Scientist: The site features a tyrosine in a short helical stretch of the target, an IS66 transposase zinc-finger binding domain-containing protein from Pseudovibrio. The binder is a nanobody, numbered sequentially along its chain.

Target: MENRPVTLADLKELDAPVRAHCNNCQNADYVSTEGMPEDTIVIYIARKLRCSRCGSKDVTSRPCYQHMVPQHPQETSQR

Starting binder: DVQLQASGGGSVQAGGSLRLSCVASQNLDLFGLMGWYRQVPGSQRERVALIVDDFTKYAGSVEGRFTISRDNAKNSIYLQMNNLKPEDSAVYYCRADRSDSYWGQGTQVTVSS

Modelled complex:
Amino acid sequence: MENRPVTLADLKELDAPVRAHCNNCQNADYVSTEGMPEDTIVIYIARKLRCSRCGSKDVTSRPCYQHMVPQHPQETSQR
Amino acid sequence: DVQLQASGGGSVQAGGSLRLSCVASQNLDLFGLMGWYRQVPGSQRERVALIVDDFTKYAGSVEGRFTISRDNAKNSIYLQMNNLKPEDSAVYYCRADRSDSYWGQGTQVTVSS
Repeated sequence: MENRPVTLADLKELDAPVRAHCNNCQNADYVSTEGMPEDTIVIYIARKLRCSRCGSKDVTSRPCYQHMVPQHPQETSQR
Repeated sequence: DVQLQASGGGSVQAGGSLRLSCVASQNLDLFGLMGWYRQVPGSQRERVALIVDDFTKYAGSVEGRFTISRDNAKNSIYLQMNNLKPEDSAVYYCRADRSDSYWGQGTQVTVSS
């Protein structure tokens, strides 16, 4: 299996959202991916974003795997 | 770059056990998600088990029989597979994600009836 960037299809399979972070003002928020192709590379979504707080183009986007973790992780379905 | 090395596969009789290991070339704390997948020729790769920090999630077909765990000191994740069945036969791949998904080379598990 070859290594490759994480795509929206990969996140849909995991039910994980995309989170953007502004490197200028540290604002962060979830990104709506509605209407984006499933082969969209998650880290490239930021290229089309601006920070909603400060307007900076210096934004990163990444998978948010922590969204999968319940508020109290030791009481999850794996007990 | 990140490299993953999977091992521990082999042939066992139904009802037997195997423990798979996956050693990462970097600290496990760098990865937001790690897990095990499996694939039979002609089928899509299927998710077997995932781990995010201490949270674990399993495919329904393996729940109660398989356990994923991690050992940060050894840069390793494991899959303990108990009560193996012929339908568990596959190549097993470990996965670790940062911006990219990184995959091990696979280890064959063969379960005879």

Colleague: That tyrosine is the target's Tyr65, which meets all three CDR loops. Every structure and outcome here is computed, and nothing is measured.

Scientist: What would you expect from changing the binder's aspartate 100 to tryptophan?

Colleague: Expect much stronger binding, probably, so this becomes the running best. In CDR3, aspartate rests against the target's Arg4 and Pro5; tryptophan keeps those and reaches Asn3. Its broad ring plausibly covers this N-terminal stretch better.

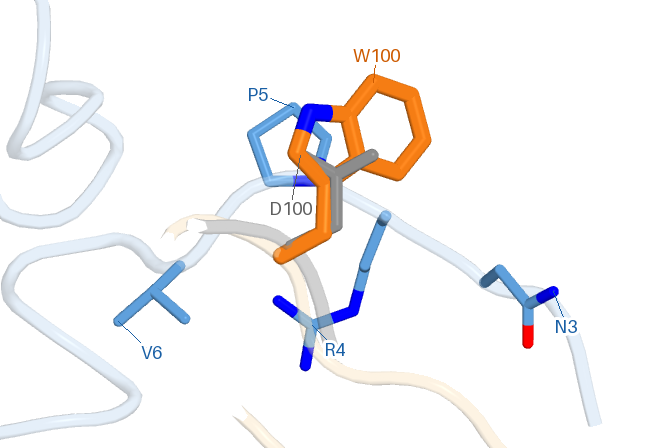
Aspartate 100 to tryptophan by the target's Asn3, Arg4 and Pro5, with old side chain gray, new orange and target blue. Each close-up shows one of several predicted models, with close polar atoms joined by dashes; some don't hold up in repeat predictions, and the text doesn't count them.

Scientist: What is the net effect of leucine 50 to phenylalanine with valine 52 to leucine?

Colleague: A large predicted loss. In CDR2, Leu50 grazes the target's Leu14 and Met68, while Val52 sits against its Tyr65, Gln66 and Val69. The variant has no reliable pose; enlarging both may crowd the interface.

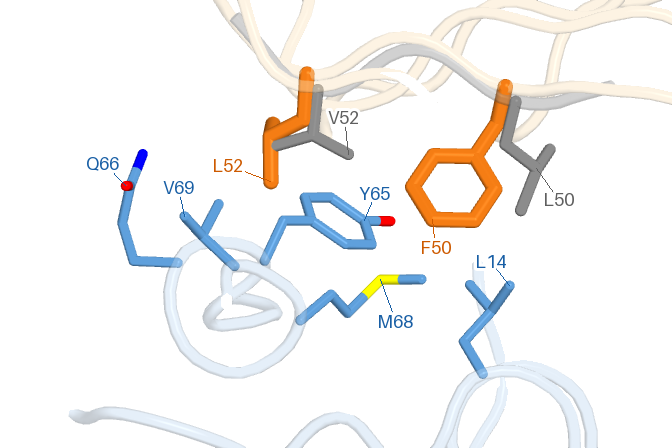
Leucine 50 to phenylalanine and valine 52 to leucine, near the target's Tyr65 and Met68.

Scientist: Is glycine 32 to phenylalanine with tryptophan 100 to glutamate an upgrade?

Colleague: No, a steep predicted downgrade, with no dependable placement. Gly32 in CDR1 only brushes the target's Tyr65. Adding a ring there or removing the one at 100 could be responsible.

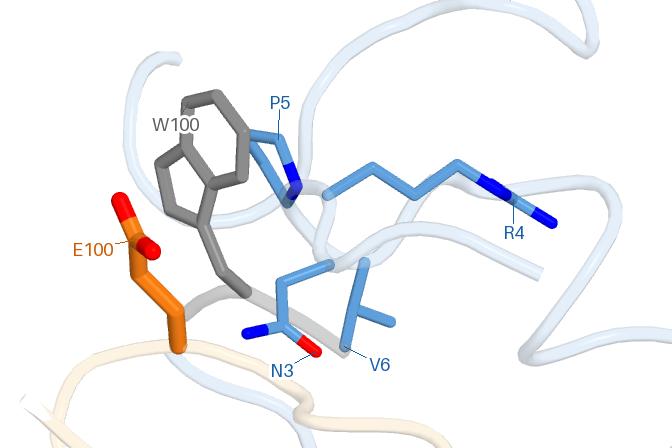
Tryptophan 100 to glutamate, by the target's Arg4 and Pro5.

Scientist: Is aspartate 97 to asparagine with tyrosine 102 to aspartate deleterious?

Colleague: Yes, severely, the predictions say. In CDR3, Asp97 hydrogen-bonds to the target's Tyr65, and Tyr102 lies against its Asn3. The variant's position is uncertain, so contacts cannot assign blame.

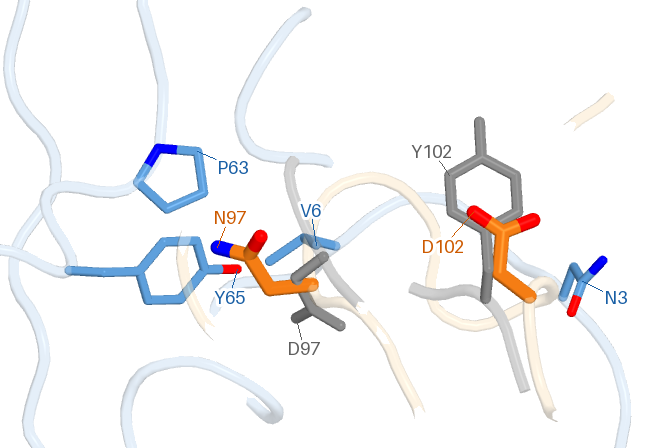
Aspartate 97 to asparagine and tyrosine 102 to aspartate, overlaid on the earlier pose near the target's Asn3 and Tyr65.

Scientist: Does glycine 32 to arginine with tyrosine 102 to aspartate bring stronger predicted binding?

Colleague: No, predicted binding weakens sharply, again without a trustworthy pose. The shared replacement suggests that Tyr102's ring against the target's Asn3 matters, though a long arginine beside its Tyr65 could also hurt.

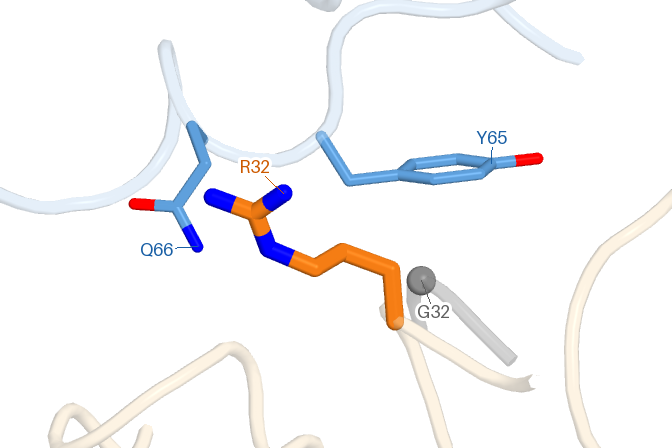
Glycine 32 to arginine, overlaid on the earlier pose by the target's Tyr65 and Gln66.

Scientist: Would valine 52 to threonine with serine 101 to aspartate be expected to raise or lower binding?

Colleague: It is predicted to lower it greatly. No clear pose emerges. Threonine puts a hydroxyl into Val52's largely nonpolar contact, and aspartate adds charge where Ser101 in CDR3 pairs backbones with the target's Arg4. Either might interfere.

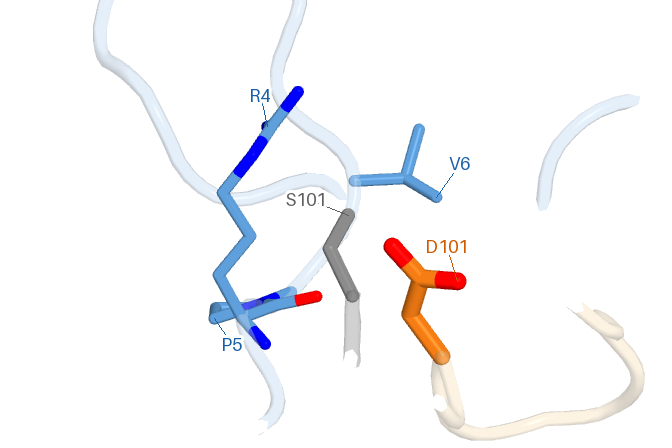
Serine 101 to aspartate, by the target's Arg4 and Val6.

Scientist: What would you expect from glycine 32 to asparagine with tryptophan 100 to aspartate?

Colleague: Expect much weaker binding, most likely. Asn32 settles against the target's Tyr65, but position 100 loses Asn3, and the binder's Leu33 slips off the target's Leu14 and Met68. Undoing the tryptophan probably contributes.

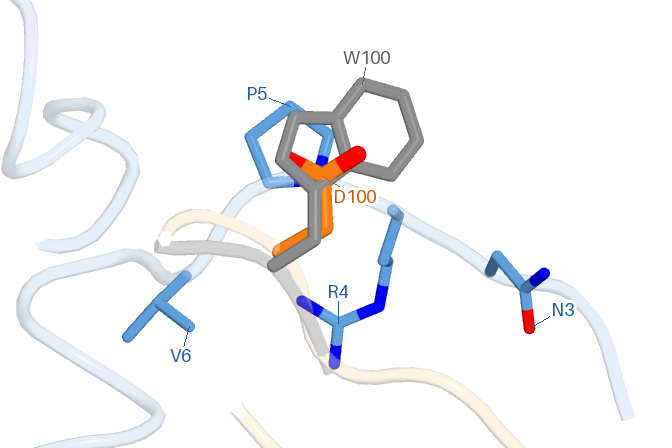
Tryptophan 100 to aspartate, by the target's Asn3, Arg4 and Pro5.

Scientist: What is the net effect of leucine 33 to isoleucine with arginine 95 to leucine?

Colleague: A heavy predicted loss, with the pose unresolved. Leu33 in CDR1 nestles among the target's Leu14, Tyr65 and Met68, where different branching may fit poorly. The variant also removes a CDR3 positive charge near the target's Glu13.

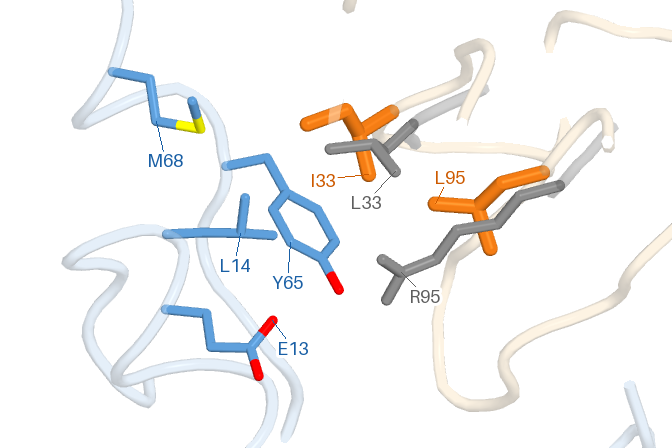
Leucine 33 to isoleucine and arginine 95 to leucine, near the target's Glu13, Leu14 and Tyr65.

Scientist: Is leucine 50 to tyrosine with arginine 95 to isoleucine an upgrade?

Colleague: No, a major predicted downgrade. Tyr50 makes fuller contact with the target's Leu14 and Met68, but Ile95 finds no lasting partner and the binder's Asp97 loses its hydrogen bond to Tyr65. Arg95's charge may matter more than its light contact suggests.

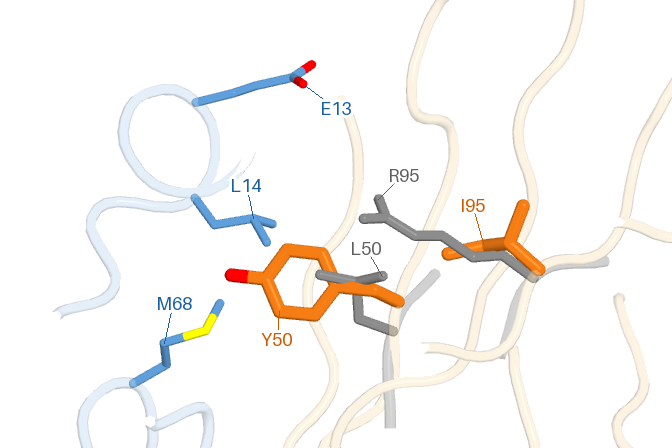
Leucine 50 to tyrosine and arginine 95 to isoleucine, near the target's Glu13, Leu14 and Met68.

Scientist: Is tryptophan 100 to serine with serine 101 to threonine deleterious?

Colleague: Yes, strongly so in the predictions. Thr101 preserves the backbone bond to the target's Arg4, but Ser100 gives up Asn3 and Pro5. The missing ring is the likelier cause.

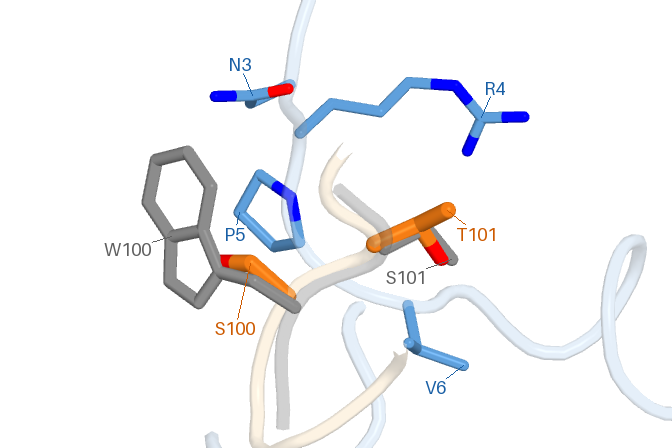
Tryptophan 100 to serine and serine 101 to threonine, along the target's Asn3 to Val6.

Scientist: Does leucine 33 to phenylalanine with aspartate 97 to asparagine bring stronger predicted binding?

Colleague: Yes, stronger binding is predicted, making this the running best. Phe33 keeps the target's Leu14, Tyr65 and Met68, perhaps filling that hydrophobic patch better, and Asn97 retains the Tyr65 hydrogen bond. The binder's framework Tyr37 gains a hydrogen bond to Glu13, while its Asp53 loses one to Gln66. Neither replacement can take sole credit.

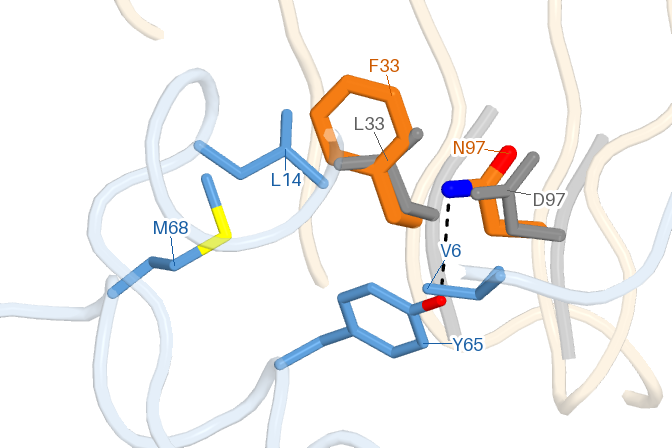
Leucine 33 to phenylalanine and aspartate 97 to asparagine, near the target's Leu14, Tyr65 and Met68.

Scientist: Would glycine 32 to proline with serine 101 to threonine be expected to raise or lower binding?

Colleague: It is predicted to raise it, so both carry forward. Pro32 leans on the target's Tyr65 and may stiffen CDR1. Thr101 keeps the backbone bond to Arg4 and adds packing against it. Together they apparently outweigh losing the hydrogen bond from the binder's Asn97 to Tyr65.

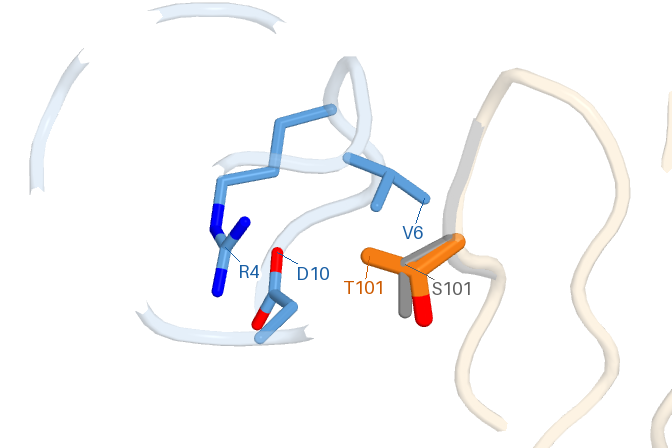
Serine 101 to threonine, by the target's Arg4, Val6 and Asp10.

Scientist: What would you expect from phenylalanine 55 to tyrosine with asparagine 97 to phenylalanine?

Colleague: Expect far weaker binding, probably. Tyr55 in CDR2 keeps the target's Met68, Val69 and Pro70, and Phe97 adds Leu14 to its Tyr65 contact. But the binder's framework Arg47 loses its salt bridge to Glu13, so the added bulk may shift the interface.

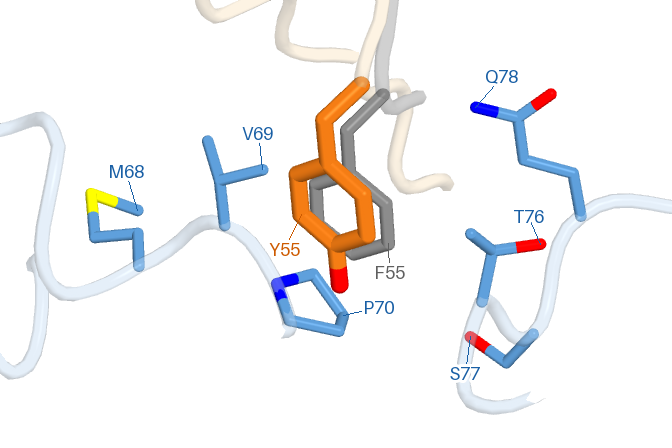
Phenylalanine 55 to tyrosine, by the target's Met68, Val69 and Pro70.

Scientist: What is the net effect of aspartate 53 to asparagine with serine 99 to glycine?

Colleague: A large predicted loss. Asn53 in CDR2 gains a hydrogen bond to the target's Gln66, and Gly99 keeps the backbone bond to Val6. However, the binder's Tyr37 and Arg47 loosen around Glu13, and its Leu50 leaves Met68. Glycine may make CDR3 too flexible, though the contacts leave that open.

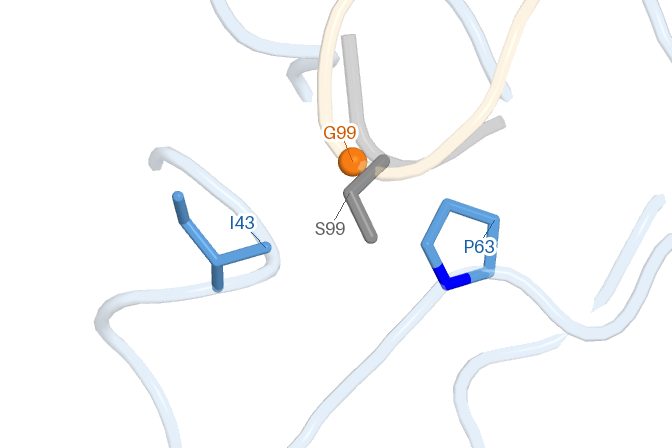
Serine 99 to glycine, near the target's Ile43 and Pro63.

Scientist: Is serine 99 to phenylalanine with threonine 101 to tyrosine an upgrade?

Colleague: No, a pronounced predicted downgrade, without a convincing pose. The original residues pair backbones with the target's Val6 and Arg4, and bulky rings could obstruct that close approach.

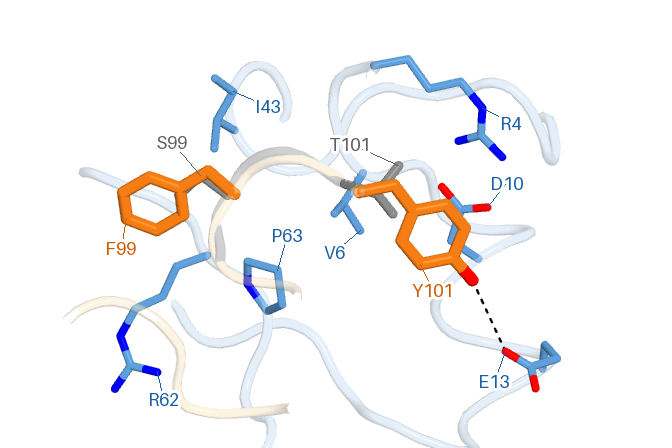
Serine 99 to phenylalanine and threonine 101 to tyrosine, near the target's Arg4, Val6 and Ile43.

Scientist: Is phenylalanine 55 to isoleucine deleterious?

Colleague: Yes, predicted binding falls, though less steeply. Phenylalanine spans the target's Met68, Val69 and Pro70, whereas isoleucine reaches only Val69. Being hydrophobic seems insufficient without the ring's breadth.

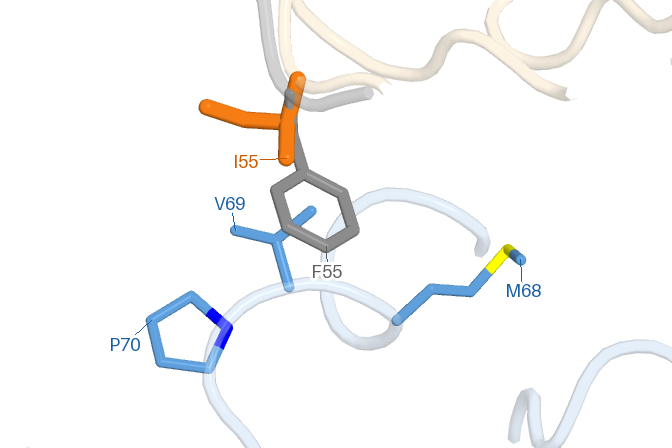
Phenylalanine 55 to isoleucine, by the target's Met68, Val69 and Pro70.

Scientist: Does threonine 101 to tryptophan bring stronger predicted binding?

Colleague: No, predicted binding drops steeply, and no reliable pose remains. Threonine fits against the target's Arg4 while their backbones pair. As the only replacement, tryptophan supports the inference that this position has little room.

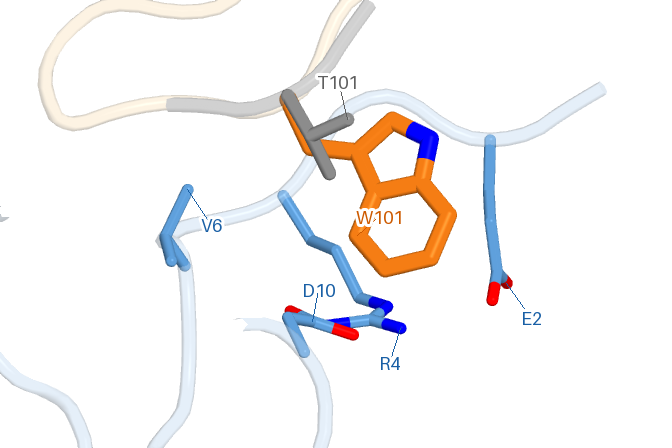
Threonine 101 to tryptophan, near the target's Arg4, Val6 and Asp10.

Scientist: Which design is best overall?

Colleague: The one carrying Pro32, Phe33, Asn97, Trp100 and Thr101. It has a confidently modelled interface and is predicted to bind far better than the start.

Final binder: DVQLQASGGGSVQAGGSLRLSCVASQNLDLFPFMGWYRQVPGSQRERVALIVDDFTKYAGSVEGRFTISRDNAKNSIYLQMNNLKPEDSAVYYCRANRSWTYWGQGTQVTVSS

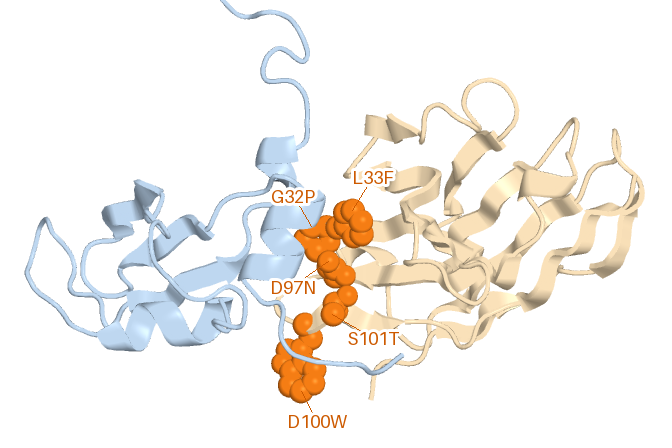
The final complex, target pale blue and binder pale orange, with side chains that differ from the start as orange spheres.

Scientist: So what does this target want from a binder?

Colleague: The predictions favor CDR3 pairing backbones with the target's Arg4 and Val6, with small polar residues at binder positions 99 and 101 alternating with aromatics at 100 and 102. The framework's Trp103 covers the target's Met1.

They also favor close packing around the target's Tyr65 from the binder's Pro32, Phe33, Val52 and Asn97, with Phe55 across the target's Met68 to Pro70. The binder's Tyr37, Arg47 and Arg95 supply polar partners for Glu13, and Arg95 also forms a salt bridge with Asp10.

The clearest things to avoid are bulk at 101 and giving up the rings at 55 or 100. Acidic residues at 100 to 102, larger residues at 50 and nonpolar ones at 95 also look unfavorable, though that evidence comes mostly from paired replacements.